Side-chain replacements in a minibinder against a Streptacidiphilus DUF952 protein

The target was a DUF952 domain-containing protein from Streptacidiphilus.

Target sequence: MLFHLTPLDAWLEHPDRPYTTPSLALEGFIHCSADEDQALEVANARFRAARGPLMVLLVDEGVLDPPVRWEEAKDGGTYPHVYGPVNRAAVVGMLEVRRDAEGRWASLAVWS

Starting binder sequence: GMKYYFYSFDAKVRKGDKIEEKKIMGEFKKPASESDITEKEVKELLKKQLKARGIDEKDVVDVDKKLMAKKPL

The predicted pose of the binder on its target:
């Protein structure tokens, strides 16, 4: 199971197309995380000022069309990168990223 | 404006002599001025998601569906 951070609005922008990110055009792949801890680190590093709902997409690698490569980042962590647009059927769930009292992204909550 | 309904479906799908469990998510949108989502619309959403995964509707033996969220509320 791969974790992908997205503003909800970005997911809903083109609902009839495979999901893409600016990083796919600029870097050749979509950034994902291996677990909740990696996802929360990325949320605080890249989405600290986000103003709408911030979501984690749960991506089933077995349904995913593009190849996944596990690559080392500058922080020494190993991160899954998706080399192509995400077929929407590969997204099997969503979690909402929740802020703590200090405004940091601190947890993933079941959407209900 | 638009309102969105996010559903999860836990489907049991026949494959040969075995049953496989599939997790499926989908969203349905309609104008905020229209009535609440109908059972017919939820069924059409599921059919669309099954087709997108190459699952024949005839092979689906059971579905547990849950409304995950409405946005905006």
């Amino acid at each position: 199971m791969l974790f992908h951070l997205t503003p909800l609005d970005a997911w809903l922008e083109h609902p009839d197309r495979p999901y893409t990110t600016p990083s796919l055009a600029l870097e050749g792949f979509i950034h994902c995380s291996a677990d909740e801890d990696q996802a929360l680190e990325v949320a605080n590093a890249r989405f600290r000022a986000a103003r709408g709902p911030l979501m984690v997409l749960l991506v089933d690698e077995g349904v995913l069309d593009p190849p996944v490569r596990w690559e080392e980042a500058k922080d020494g962590g190993t991160y899954p990168h998706v080399y192509g647009p995400v077929n929407r059927a590969a997204v099997v769930g969503m979690l909402e990223v929740r802020r703590d009292a200090e405004g940091r992204w601190a947890s993933l909550a079941v959407w209900s | 404006g638009m309102k969105y309904y996010f559903y999860s479906f836990d489907a049991k799908v026949r494959k040969g002599d075995k049953i496989e469990e599939k997790k499926i998510m989908g969203e349905f949108k309609k104008p905020a001025s229209e009535s609440d989502i109908t059972e017919k619309e939820v069924k059409e959403l599921l059919k669309k998601q099954l087709k997108a995964r190459g699952i024949d509707e005839k092979d689906v033996v059971d579905v547990d569906k849950k409304l995950m969220a409405k946005k905006p509320l």

Binding was never measured, and all structures and outcomes described here are computed predictions.

In the first round, introducing K29L+M68L+A69Y into the binder improved predicted binding. A69, on the binder's third strand, had rested only against target W111. The tyrosine also reached target L8, M55, M94 and E96 and formed a hydrogen bond with E96, suggesting that this patch suits a large ring with a polar tip. On the second strand, L29 settled against target P15, which the lysine had only grazed, while L68 on the third strand largely gave up the methionine's contact with target W111. The binder also shifted: its Y4 gained a hydrogen bond to target W11 and contact with M94, and its F6 left target L8, L12 and W111 for V91. No single replacement could be credited, and all three were carried forward in the reference, the best design so far.

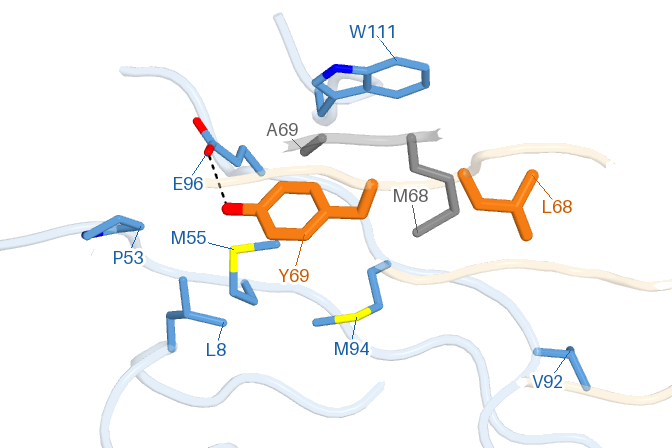
A69Y and M68L near target L8, M55, M94, E96 and W111, with old side chains in gray, new ones in orange and target residues in blue. The close-ups each come from a single predicted structure, whose polar contacts are dashed; the description keeps to bonds found in a majority of the models.

Benchmarked against the reference, K23D+E27F ranked far lower for predicted binding, and the complex could not be modelled with confidence. Both positions lie on the binder's second strand. K23 had lain against target V92, while E27 had hydrogen-bonded to target W11 and formed a salt bridge with R88. Phenylalanine can make neither polar interaction, and aspartate lacks lysine's long aliphatic stem, so either replacement could have been responsible.

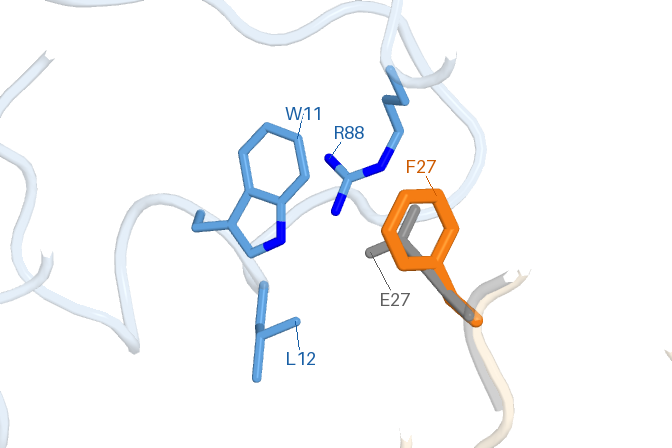
E27F overlaid on the reference pose, with target W11, L12 and R88.

With Y4K+K23Y+K70M in place, the target was predicted to be engaged far worse than by the reference, and no reliable pose emerged. Y4, on the binder's first strand, had hydrogen-bonded to target W11 and lain against L12 and M94. Binder K23 had contacted target V92, and binder K70 had contacted target W111. A flexible, charged lysine seemed a poor substitute for a ring among nonpolar side chains, although the three effects could not be separated.

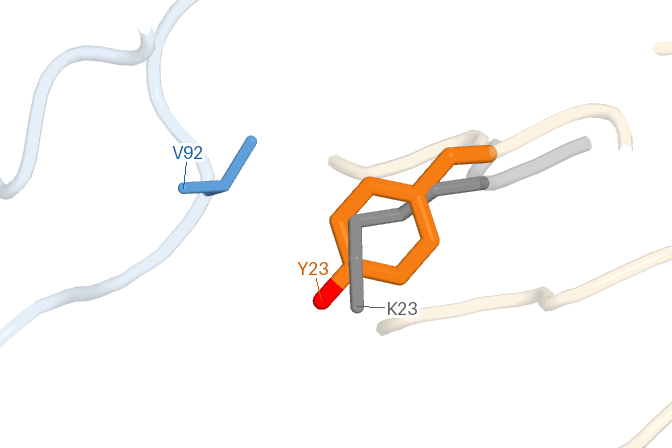
K23Y overlaid on the reference pose, with target V92.

Introducing F6A+E27D brought a predicted improvement in binding. F6, on the binder's first strand, had covered target V91, V92, G93 and M94, whereas alanine touched only M94. Binder M25 gained contact with target V91 and G93, so the smaller residue may have made room for it. D27 kept the hydrogen bond to target W11 but lost the salt bridge to R88, which was evidently dispensable in this setting. Binder Y4 gained contact with target L8 and lost its own hydrogen bond to W11, while binder Y69 and K71 lost contact with L8. The pair was carried forward.

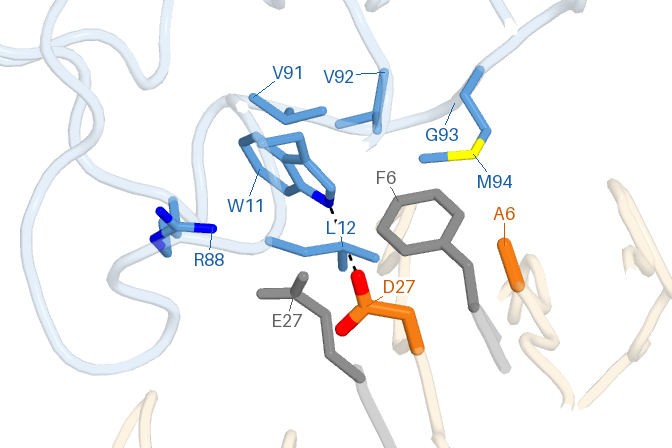
F6A and E27D with target W11, R88, V91, V92, G93 and M94.

Compared with this new reference, Y4V ranked far lower for predicted binding and gave no dependable pose. The binder's tyrosine had spanned target L8 and L12, both helical residues, and M94 on a target strand. Valine is nonpolar but short and branched, and probably could not bridge that distance. As a lone replacement, it showed how heavily the modelled interface depended on this position.

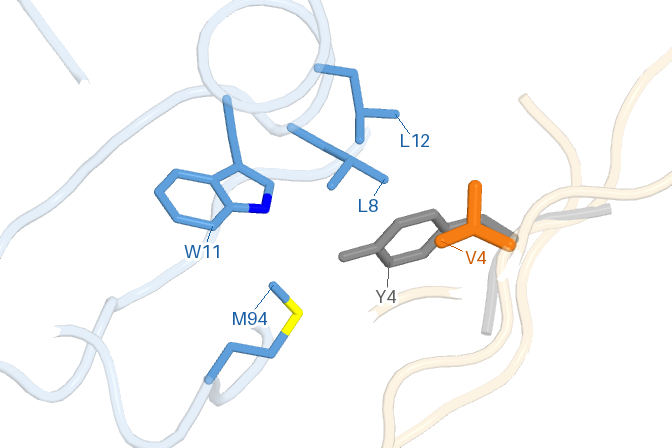
Y4V overlaid on the reference pose, with target L8, W11, L12 and M94.

With Y4S+K23Y+L68F in place, predicted engagement was far worse, and the binder could not be placed with confidence. Serine removed the ring that had met target L8, L12 and M94. The other replacements put aromatic rings where binder K23 had met target V92 and binder L68 had met target G93. Given the preceding round, losing Y4 may have been enough, which left the effects of the two new rings unknown.

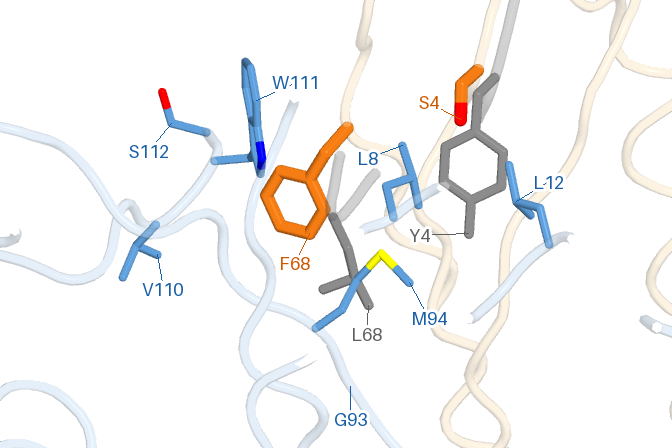
L68F and Y4S overlaid on the reference pose, with target L8, L12, G93, M94 and W111.

Introducing L67S led to a large decline in predicted binding, with no trustworthy pose. L67, on the binder's third strand, had only brushed target W111, so the contacts did not explain the loss. An effect on the strand that carries binder Y69 was possible but was not demonstrated.

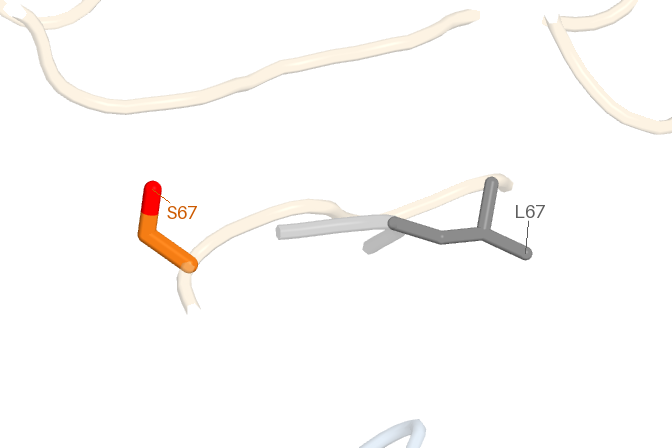
L67S overlaid on the reference pose, with no target residue close enough to be drawn.

Benchmarked against the reference, Y69F ranked lower for predicted binding. The binder's phenylalanine kept the contacts with target M55, M94 and E96 and added L8 and W111, but without a hydroxyl it could not hydrogen-bond to E96. Elsewhere, binder L68 gained a backbone hydrogen bond with target W111, and binder A6 lost contact with target M94. The added contacts apparently did not offset the losses, of which the bond to E96 was the most direct.

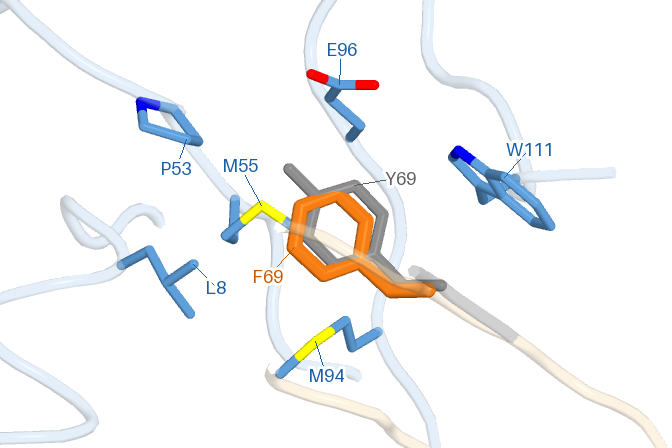
Y69F with target L8, M55, M94, E96 and W111.

With L67G in place, the target was predicted to be engaged better than by the reference. Like the leucine, the glycine made only glancing contact with target W111, and the differences lay elsewhere. Binder Y4 regained its hydrogen bond to target W11, R53 on the binder's helix gained contact with target V63, and binder A6 drew away from target M94. A more flexible backbone may have let the binder settle differently; small size alone was no explanation, given the result with serine. L67G was carried forward.

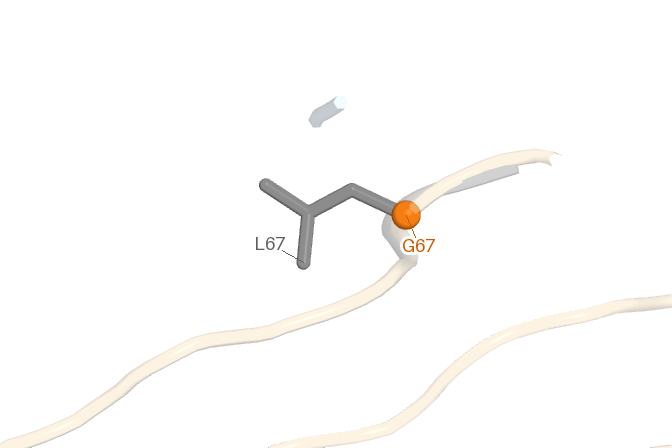
L67G, with no target residue near enough to be shown.

Introducing E21T produced a decline in predicted binding. Neither glutamate nor threonine at this position on the binder's second strand made lasting contact with the target, so the interface offered no explanation.

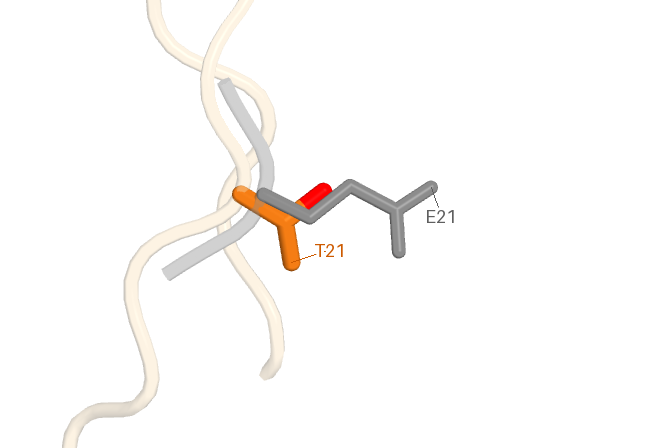
E21T, with no target residue within drawing range.

Set against the reference, A6Y ranked far lower for predicted binding. The binder's alanine had only skimmed target M94, whereas the tyrosine pressed against it and hydrogen-bonded to its backbone. However, binder Y4 lost its hydrogen bond to target W11, and binder Y69 lost target M55 and E96 while gaining S112. The ring at position 6 appeared to win local contacts by displacing more useful ones, in keeping with the earlier gain when F6 was removed alongside E27D.

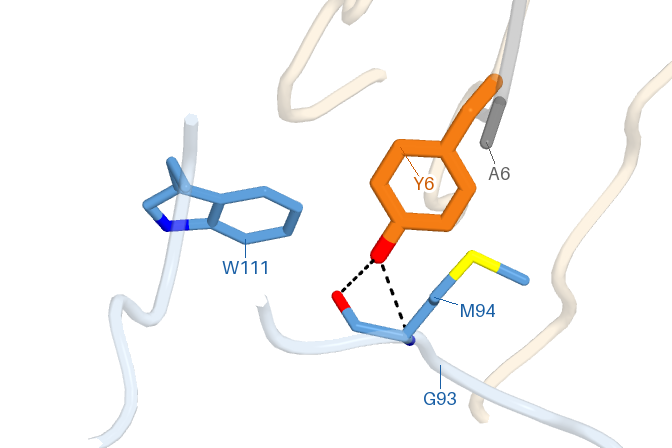
A6Y with target G93, M94 and W111.

With E21T+K47R+G67L in place, the target was predicted to be engaged about as well as by the reference, which was retained. Binder positions 21 and 47, the latter on the helix, had no persistent target contact before or after. Position 67 lost its marginal contact with target W111, and binder A6 regained target M94. Earlier rounds had favored E21 over threonine and G67 over leucine, so either K47R compensated or these effects did not simply add. The contacts did not settle the matter.

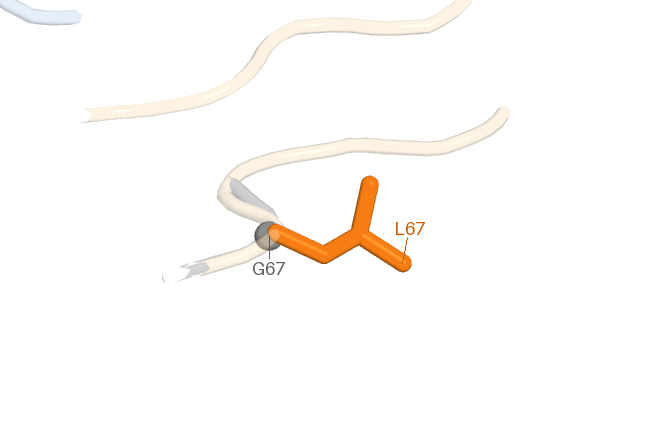
G67L, with no target residue close enough to appear.

Introducing D27S+G67S caused a large drop in predicted binding and left the pose uncertain. Binder D27 had hydrogen-bonded to target W11, an interaction that the shorter, uncharged serine might not sustain, while binder G67 had hardly met target W111. Serine at position 67 had already been highly unfavorable by itself, so this round could not establish a need for D27.

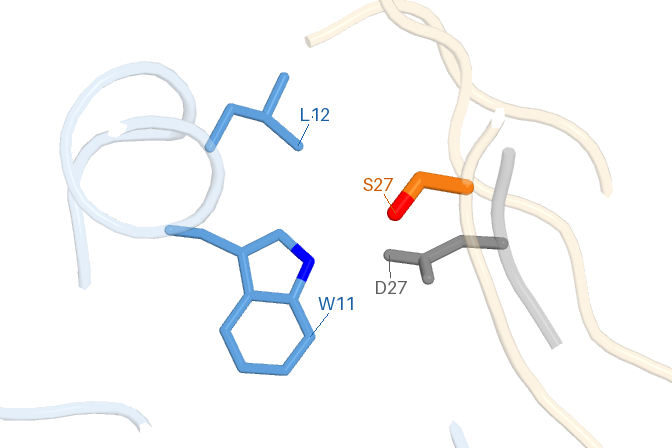
D27S overlaid on the reference pose, with target W11 and L12.

Benchmarked against the reference, Y4L+I24V+Y69R ranked far lower for predicted binding, with no credible placement of the binder. Binder Y4 had contacted target L8, L12 and M94 and hydrogen-bonded to W11, and binder Y69 had covered target L8, M55, M94, E96 and W111. Binder I24 had only grazed target V92. Arginine could in principle pair with target E96, but removing both rings probably cost too much of the nonpolar interface.

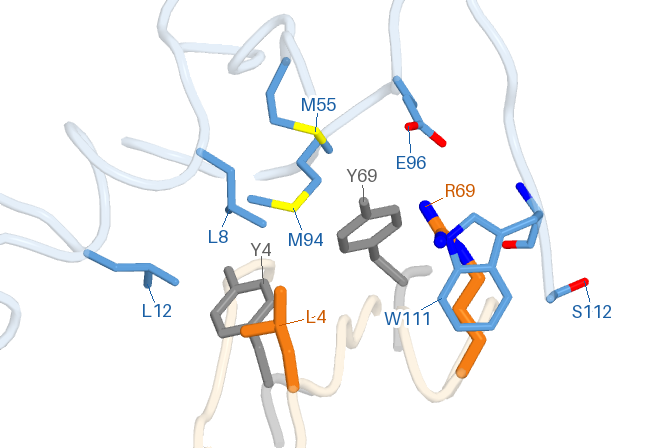
Y69R and Y4L overlaid on the reference pose, with target L8, L12, M55, M94, E96 and W111.

With E20V+K65R in place, predicted engagement was far worse, and again no pose was reliable. E20 and K65, on the binder's second and third strands, had made no sustained contact with the target. The result was therefore unexplained by the interface and could not be assigned to either replacement.

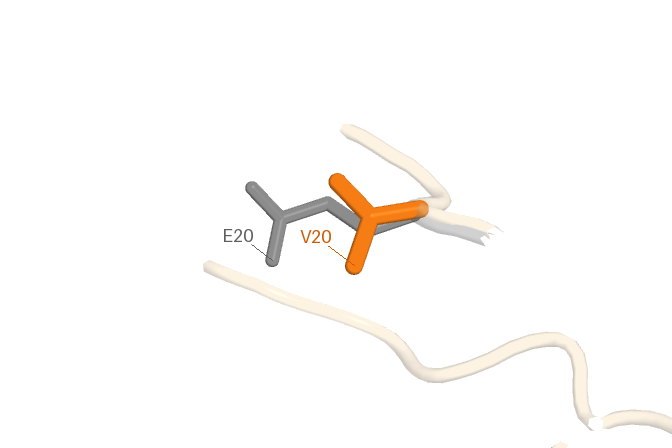
E20V overlaid on the reference pose, with no target residue near enough to be drawn.

Introducing Y69L+K71W lowered predicted binding. The binder's leucine kept target M94 and W111 but did not reach L8, M55 or E96. Further along the same binder strand, W71 lay against target L8 in place of the lysine's contact with target P53. The reduced coverage at position 69 was a plausible cause, although it was not tested separately.

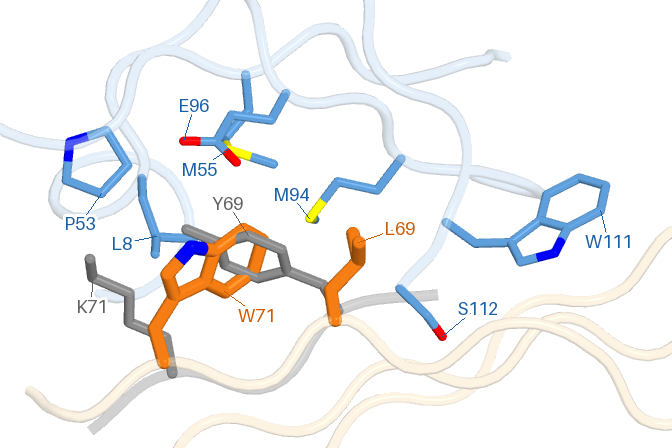
Y69L and K71W with target L8, P53, M55, M94, E96 and W111.

Benchmarked against the reference, which now contained G67, Y69F ranked about equally for predicted binding. The binder's ring kept target M55, M94, E96 and W111, lost L8, and gained L95 and V110. In this reference Y69 had shown no steady hydrogen bond to target E96, which may explain why removing the hydroxyl cost less than before. Tyrosine was retained.

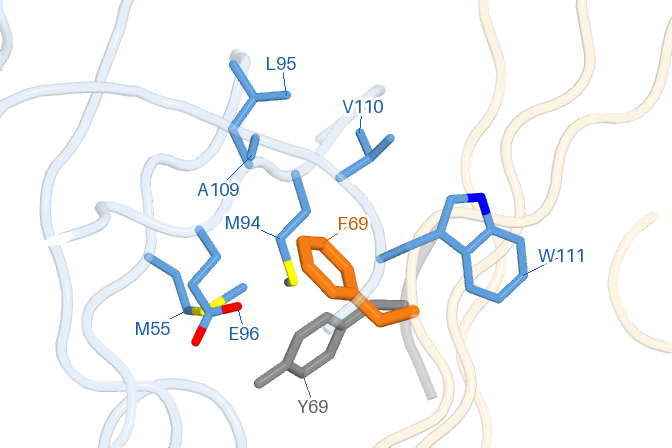
Y69F with target M55, M94, L95, E96, V110 and W111.

With R53N+K66S in place, the target was predicted to be engaged far worse than by the reference. R53 had reached from the binder's helix to target V63 and A89, whereas the shorter asparagine only brushed A89. Binder position 66 made no lasting target contact with either residue, and binder M25 gained contact with target W11. Losing arginine's long stem against these nonpolar residues was a reasonable explanation, but an indirect effect of K66S could not be excluded.

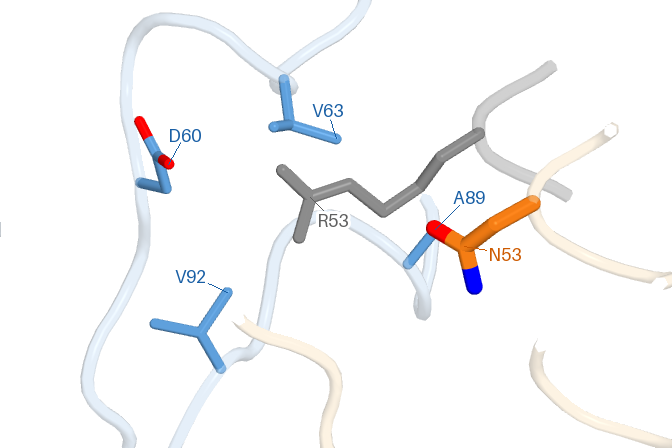
R53N with target D60, V63, A89 and V92.

The best design overall was the reference established in the ninth round, carrying F6A+E27D+K29L+L67G+M68L+A69Y. It ranked far above the starting binder for predicted binding, and its interface was modelled with confidence.

Final binder sequence: GMKYYAYSFDAKVRKGDKIEEKKIMGDFLKPASESDITEKEVKELLKKQLKARGIDEKDVVDVDKKGLYKKPL

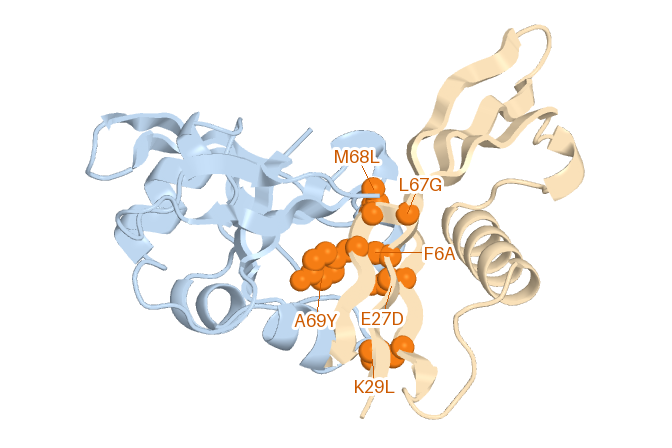
The whole final complex, with the target in pale blue, the binder in pale orange and side chains that differ from the start as orange spheres.

The predictions favored two aromatic anchors on either side of target M94. Binder position 4 called for tyrosine, which lay against target L8 and L12 and hydrogen-bonded to W11. Binder position 69 called for a ring over target M55, E96 and W111, with tyrosine the safer choice and phenylalanine comparable in only one setting. Around these, the favored arrangement had a small residue at binder position 6, binder M25 along target V91 to M94, and a hydrogen-bond acceptor such as D27 facing target W11. It also kept the long side chains of binder R53, against target V63 and A89, and binder K23, against target V92, though neither was tested alone.

The predictions disfavored every variant lacking Y4, as well as tyrosine at binder position 6 and serine at position 67, where glycine did best. Additional local contacts did not ensure better predicted binding, and replacements at binder positions with little or no target contact were not reliably harmless.